Designing a minibinder against a ChrR-like cupin domain-containing protein

A glycine sits between a proline and a threonine in a loop of our target, a ChrR-like cupin domain-containing protein. With no side chain, it leaves its backbone open to an approaching helix. Several acidic residues lie around it.

Target sequence: MRKPELEFHLPDAPWTAPPAAGPGVEERVLAEDPERGCRTALVRWAPGTDTSDQGVARHDFWEEVYLVEGTLHDLTLNQTFTTGMYACRPPNMPHGPWTTETGVTMLVITYP

Starting binder, 81 residues: QPSKAELRRQIRRLKRLLRFNQRNLRRKLRQQKELEGQNPEPDSPEGEEQRLVHLIVPAKRRNRRIARRHIRELEQQLRQQ

Computed backbone of the complex, before any changes:
């Protein structure tokens, strides 16, 4: 099923906690095509969330991230990123692990 | 302004996160000790892991303090309603 045709609206999908994500992580899927592997979601992390148990991440799909609100700290780069920043990750780009002191909300777009 | 129910939900969620982070901190401390005993070559996979664990432990201690503070603030807000 393709992503739906959606005009501007206020998303009303509930925040859900994906089983593979650690506690503190919630998401709200905005548009998805599971057959093609395309997904757009809002993702939020509670203050004090970290992904260090997952180590440095890599995945075989494209990922674009826009920081809607808050901060992310990359432990390997020793850099803090904040509201308004954007990342485009091609397949297999190493990233993280991450921490957040403030919490963070991100727009996350993934596709092959 | 969040309701009492929403404040209780947020507090429960942060307490789960705190327990999860505490368990993971204990695991990382054990891992750090084991890697110190192995004295791995810096450029090996184990040496790279040792460097990463060295960054992770202080970050988890900071985040534990942040989570505890946030829980206290929400609990105080709940009492004042």
């Amino acid at each position: 099923m393709r992503k739906p045709e959606l005009e501007f609206h206020l998303p009303d999908a509930p925040w859900t906690a994906p089983p593979a994500a650690g506690p503190g992580v919630e998401e709200r899927v905005l548009a998805e095509d599971p057959e093609r592997g395309c997904r757009t979601a809002l993702v939020r992390w509670a203050p004090g969330t970290d992904t260090s148990d997952q180590g440095v991440a890599r995945h075989d799909f494209w990922e674009e991230v826009y920081l809607v609100e808050g901060t992310l700290h990359d432990l390997t780069l020793n850099q803090t990123f904040t509201t308004g920043m954007y990342a485009c990750r091609p397949p297999n780009m190493p990233h993280g692990p991450w921490t957040t002191e403030t919490g963070v909300t991100m727009l996350v777009i993934t596709y092959p | 302004q969040p309701s009492k129910a929403e404040l209780r939900r947020q507090i429960r969620r942060l307490k789960r996160l705190l327990r999860f982070n505490q368990r993971n901190l204990r695991r990382k401390l054990r891992q750090q000790k084991e890697l110190e005993g192995q004295n791995p070559e810096p450029d090996s996979p184990e040496g790279e892991e040792q460097r990463l664990v060295h960054l992770i432990v202080p970050a988890k201690r900071r985040n534990r303090r942040i989570a505890r503070r946030h829980i206290r603030e929400l609990e105080q807000q709940l009492r004042q309603q």

The binder reaches the site with two helices. Helix 1 runs past target P23, E26 and D53, and helix 2 past target L75, D50 and E101. Both touch the loop around that glycine, G48. Each candidate is made from the current lead, at first the starting binder, and compared with it. All structures and outcomes here are a structural model's predictions, plausible but never verified by measurement.

1. Is the binder predicted to attach better after R13F? Result: No, it attaches less well in the model. Binder R13, on helix 1, rests against target E26, forms a salt bridge with it and hydrogen-bonds to the backbone of target V25. Phenylalanine can supply neither the charge nor the hydrogen bond, which may be why the candidate cannot be placed with confidence. The starting binder remains the lead.

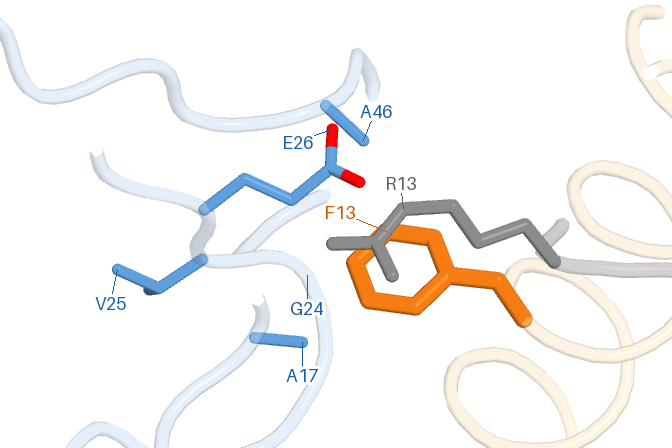
R13F near target V25 and E26, with the old side chain in gray, the new one in orange and target residues in blue. The close-ups each come from a single predicted structure, whose polar contacts are dashed; some don't hold up in repeat predictions, and the text doesn't count them.

2. How does R62Q affect the predicted favourability of binding? Result: It goes down. Binder R62, on helix 2, makes a salt bridge with target E101. Glutamine is polar but neutral, and with it the model finds no dependable binding position. The charge pair probably helps to hold this helix in place, and R62 stays.

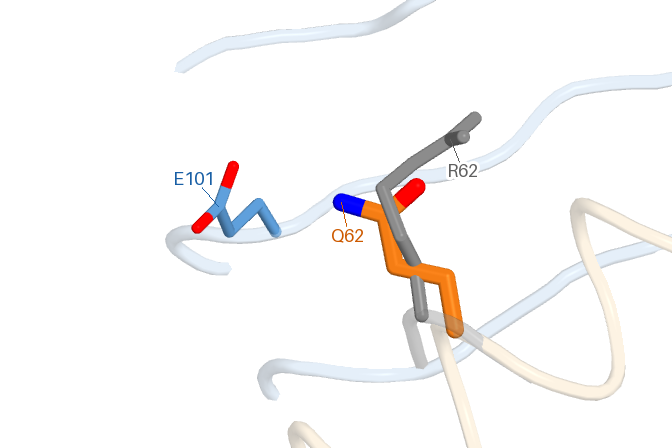
R62Q beside target E101.

3. Can R9W, R16E, A59S and I66V together be regarded as beneficial for engaging the target? Result: No, they are predicted to be detrimental. In the lead, binder R9 pairs with target E26 and R16 grazes target P23. On helix 2, A59 meets target L75 and I66 meets target E101. The candidate has no reliable placement and is dropped. Losing positive charge near an acidic surface could be responsible, but no single change can be blamed.

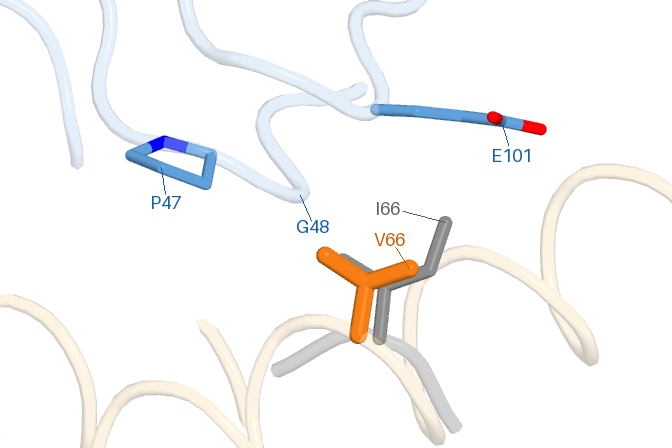
I66V, one of this candidate's changes, near target P47, G48 and E101.

4. If a variant with L14K, L17R, F20Y and N21H were built, would it beat the current lead? Result: Probably not; it is predicted to fall short. All four lie on helix 1. Binder L14 skims target A46 and P47, L17 nestles against target P23, G48 and T49, F20 covers target P23 and D53, and N21 hydrogen-bonds to the target's G48 backbone. The candidate's position is uncertain, perhaps because charged side chains replace leucines facing uncharged loops. The set is discarded.

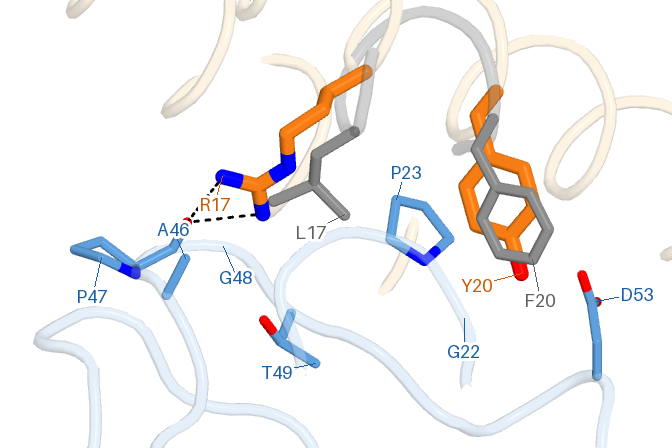
L17R and F20Y near target P23, G48, T49 and D53.

5. Does the model have the binder attaching better after I66V alone? Result: Yes, it is predicted to attach better. Binder I66 leans on target E101, and the smaller valine keeps that contact while also reaching target P47. Elsewhere, binder R13 gains a hydrogen bond to the backbone of target G24. Trimming one carbon may let helix 2 settle against the proline ring. This change was also in candidate 3, which shows how a group can hide a useful member. V66 joins the lead.

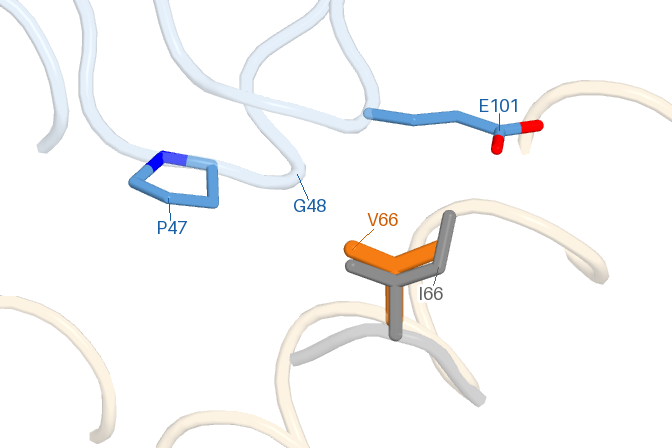
I66V beside target P47, G48 and E101.

6. What does K28R do to the computed favourability of binding? Result: It is essentially unaffected. Binder K28, on helix 1, only brushes target S52 and D53. Arginine hydrogen-bonds to the backbone of that serine, while binder R27 gains a salt bridge with target D53 and V66 reaches target G48. The added contacts do not explain the tie, and the change is not kept.

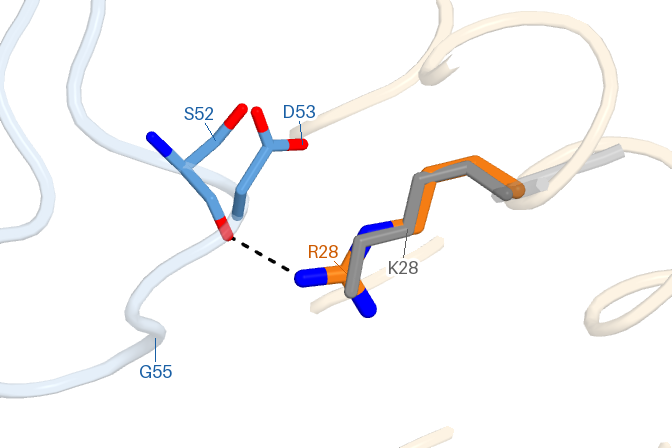
K28R near target S52 and D53.

7. Can A67I be expected to benefit engagement of the target? Result: Yes, the predicted benefit is large. Binder A67, on helix 2, hardly reaches target P47, whereas isoleucine lies against target G48. Binder V66 now meets that glycine too, and N63 hydrogen-bonds to its backbone. On helix 1, N21 gives up its own bond to target G48, and L17 leaves target P23 and G48. The larger nonpolar side chain probably fills space left open by the glycine, seating helix 2 more snugly. I67 is carried forward.

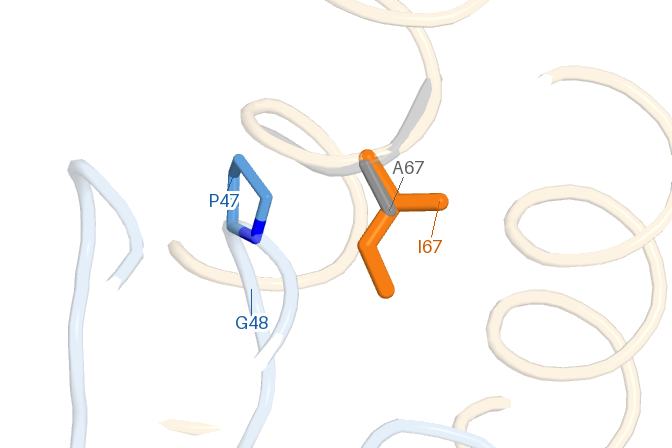
A67I beside target P47 and G48.

8. Would an L52W variant outdo the current lead at binding? Result: Probably not; they are predicted to be even. Binder L52, on helix 2, sits against target P97, and tryptophan spreads onto target L75 as well. Binder E6 gains a salt bridge with target R44, but A59 loses touch with target L75 and K60 fits less closely against target D50. The big ring seems to trade one contact for another, so leucine stays.

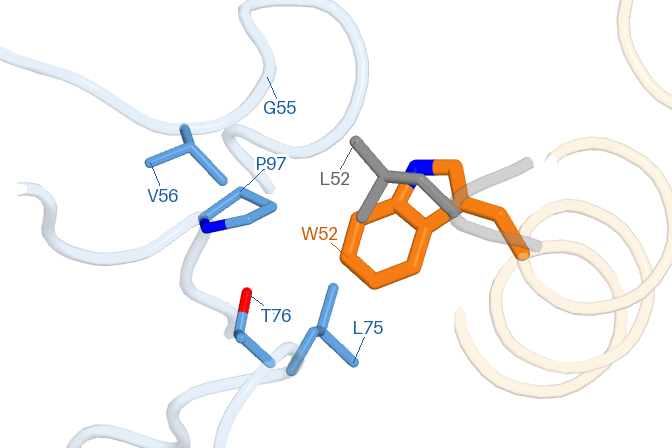
L52W near target L75, T76 and P97.

9. Is attachment predicted to improve after R9Q, R16E, L17V and F20L? Result: No, the modelled binder attaches far less well. Binder Q9 has no lasting contact where R9 paired with target E26, and E16, like the arginine before it, barely reaches target P23. Binder V17 touches target P23 in place of G24 and T49, while L20 keeps the phenylalanine's contact with that proline. Binder V66 also slips off target P47. Less positive charge and smaller nonpolar side chains may both contribute. None of the changes is kept.

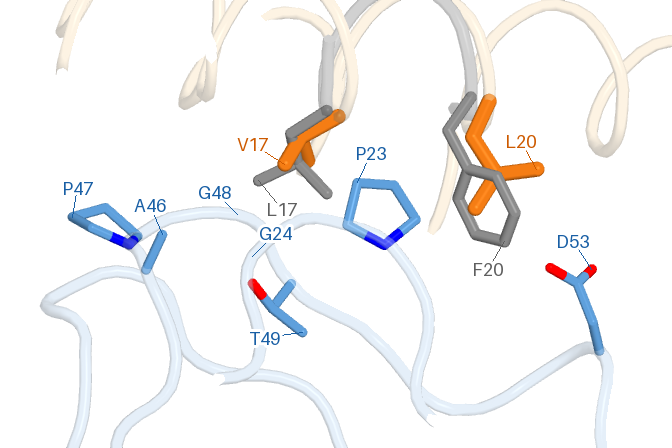
L17V and F20L near target P23, G24, T49 and D53.

10. How is the predicted favourability of binding affected by R9N, I56N, K60N and N63A? Result: It goes down sharply. In the lead, binder R9 pairs with target E26 and I56 rests on target S52. Binder K60 bridges to target D50 and D53 and hydrogen-bonds to S52, while N63 bonds to target D50 and the G48 backbone. The replacements are all neutral, and alanine has no side-chain hydrogen bonds to offer. The model cannot settle on a position, plausibly because so much of this network goes at once. The lead stands.

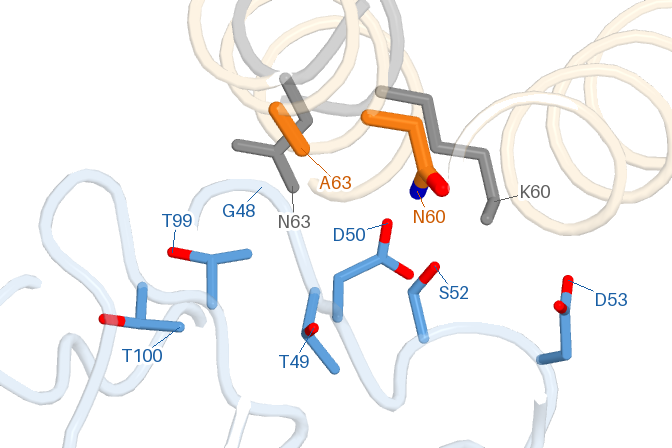
N63A and K60N, laid onto the earlier design's pose, near target G48, D50, S52 and D53.

11. Can K60E be regarded as beneficial in the model? Result: No, it is predicted to be strongly detrimental. Binder K60 places a positive charge by target D50, S52 and D53. Glutamate would bring a negative charge to those same aspartates, and no trustworthy placement emerges. Lost salt bridges and added repulsion are the likely causes, so K60 is retained.

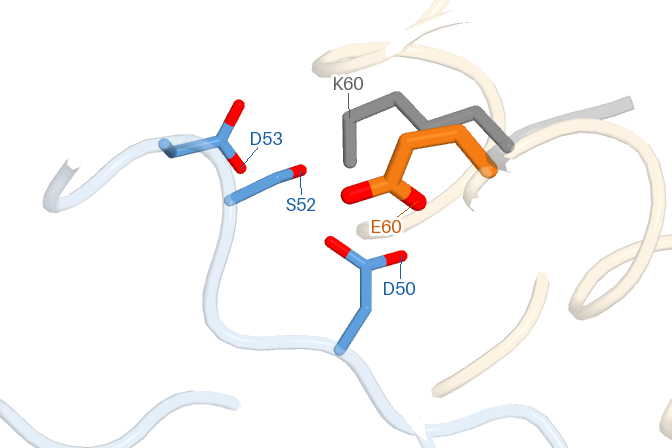
K60E, laid onto the earlier design's pose, near target D50, S52 and D53.

12. Were R13F built into the current lead, would it bind the target better? Result: Probably not; it is expected to fall short. This time the complex can be placed. Binder F13 lies against target G24 and E26, without the arginine's backbone hydrogen bond to the former or salt bridge to the latter. Binder L17 and F20 pick up contacts with target P23 and D53, respectively. Together with candidate 1, this suggests that a ring cannot make up for the polar interactions. R13 stays.

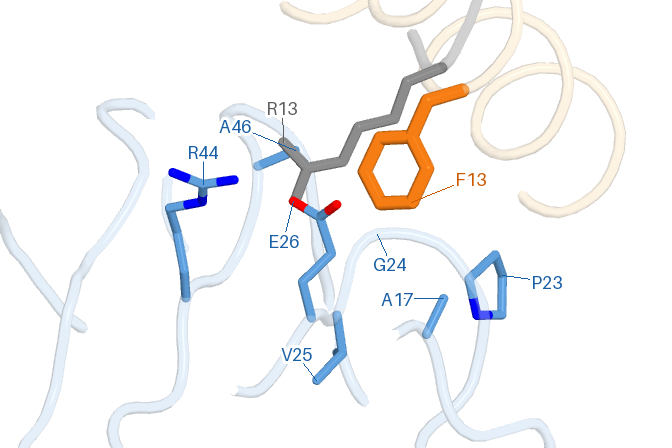
R13F near target G24, E26, R44 and A46.

13. Is the binder predicted to hold on better after K28F? Result: No, about as before. Phenylalanine lies across target S52 and D53, which the binder's lysine scarcely touches. Binder L17 and F20 add contacts with target P23 and D53, respectively, but R13 loses its hold on target G24 and A46. Gains and losses may cancel, and the lead is unchanged.

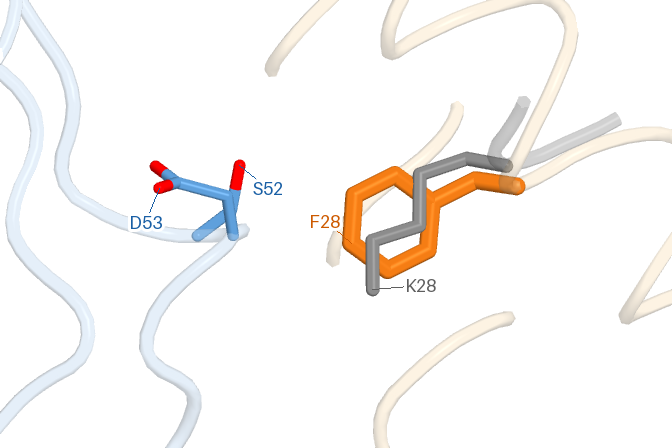
K28F beside target S52 and D53.

14. How does the modelled favourability of binding respond to L14Y? Result: It stays about level. Binder L14 just skims target A46 and P47, and tyrosine makes fuller contact with both. However, binder R9 loses its salt bridge with target E26, and R13 eases away from target E26 and A46. The ring may gain its place at its neighbours' expense. It is not adopted.

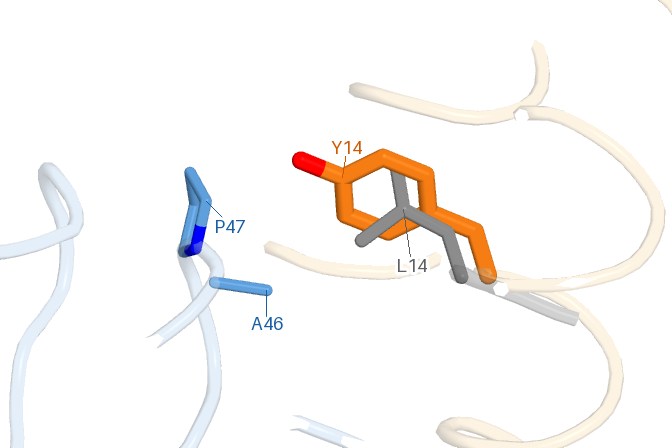
L14Y beside target A46 and P47.

15. Can F20Y, N24S, K28F and L55R together be considered beneficial? Result: Yes, they are predicted to help. Binder Y20 keeps the contact with target P23 and adds packing and a hydrogen bond to target D53. Binder S24 preserves the asparagine's bond to that aspartate, and F28 covers target S52 and D53. On helix 2, L55 barely reaches target L75 and T76, but arginine hydrogen-bonds to both backbones and lies along target L75 and N78. Binder K60 loses its bonds to target S52 and D53. The new hydrogen bonds plausibly help, though only K28F has been tried alone, and it tied. All four changes enter the lead.

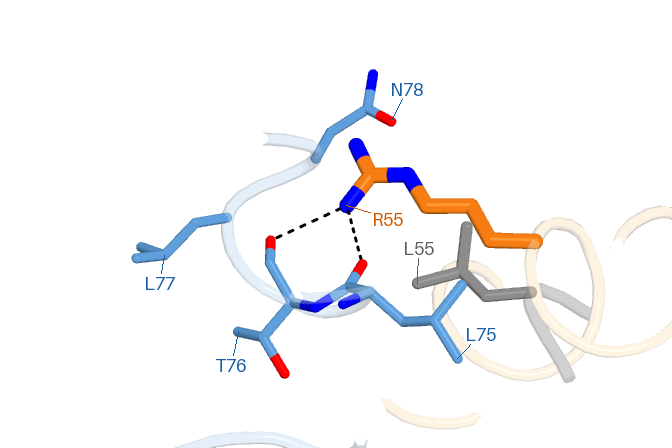
L55R near target L75, T76, L77 and N78.

16. Would a variant carrying E6T, L17F, R55L and V66L beat the current lead? Result: Probably not; it is predicted to fall far short. Binder T6 loses the glutamate's faint contact with target R44, while F17 adds target G24 to the leucine's contacts. Binder L55 touches only target T76, and its side chain cannot make the arginine's hydrogen bonds. Binder L66 keeps target E101 but loses P47, as might be expected from the larger isoleucine earlier. The losses at 55 and 66 are plausible causes, though neither is isolated. The set is rejected.

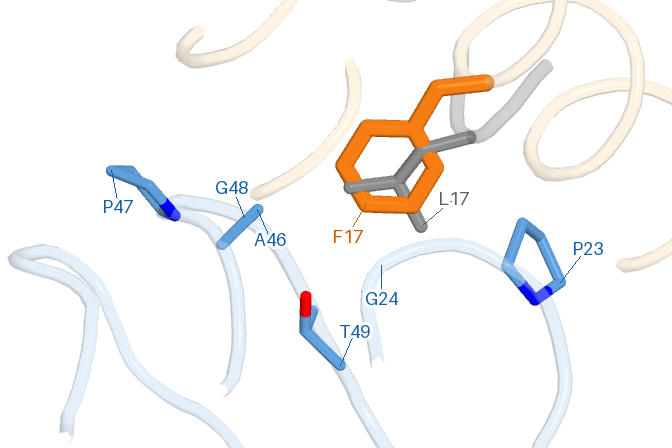
L17F near target P23, G24, G48 and T49.

17. Does the binder attach better in the model after H70Y? Result: No, it is predicted to attach about as before. Binder H70, on helix 2, rests against target P47, and tyrosine does the same. Either ring seems to cover the proline adequately, so histidine stays.

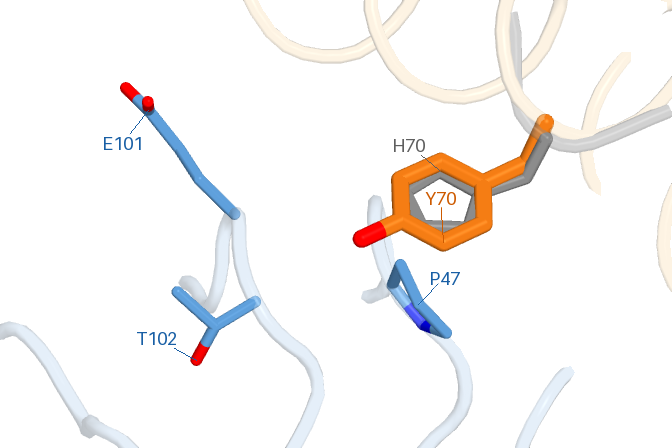
H70Y near target P47 and E101.

The best design overall is candidate 15, which carries F20Y, N24S, K28F, L55R, I66V and A67I. It is predicted to bind far better than the starting binder, and its interface is modelled with confidence.

Final sequence: QPSKAELRRQIRRLKRLLRYNQRSLRRFLRQQKELEGQNPEPDSPEGEEQRLVHRIVPAKRRNRRVIRRHIRELEQQLRQQ

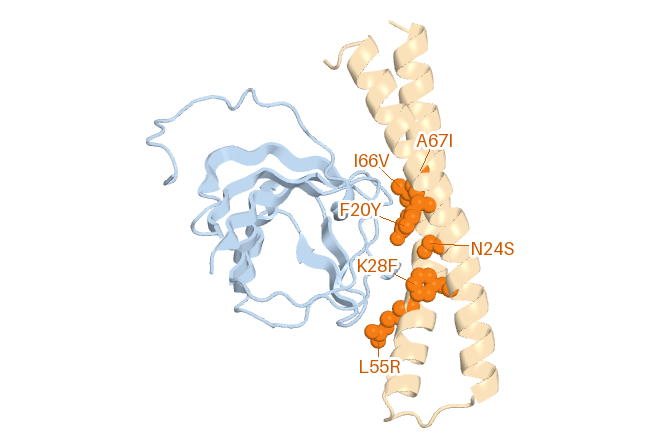
The final complex, with the target in pale blue, the binder in pale orange and side chains that differ from the start as orange spheres.

The predictions favour a close nonpolar fit around target P47 and G48, with valine at binder position 66 and isoleucine at 67, each supported by a single change. Binder L17, the ring at 70 and the backbone hydrogen bond from N63 complete the hold on that loop. They also favour positive side chains opposite the target's acids: binder R13 at target E26, K60 at D50 and R62 at E101.

With evidence only from grouped changes, the model favours hydrogen-bond donors at binder positions 20 and 24 for target D53, and arginine at 55 for the backbone of target L75 and T76. Larger rings at binder positions 14, 28 and 52 add contacts without a predicted gain on their own. What the predictions chiefly warn against is removing the positive charge at binder 13 or 62, or reversing it at 60.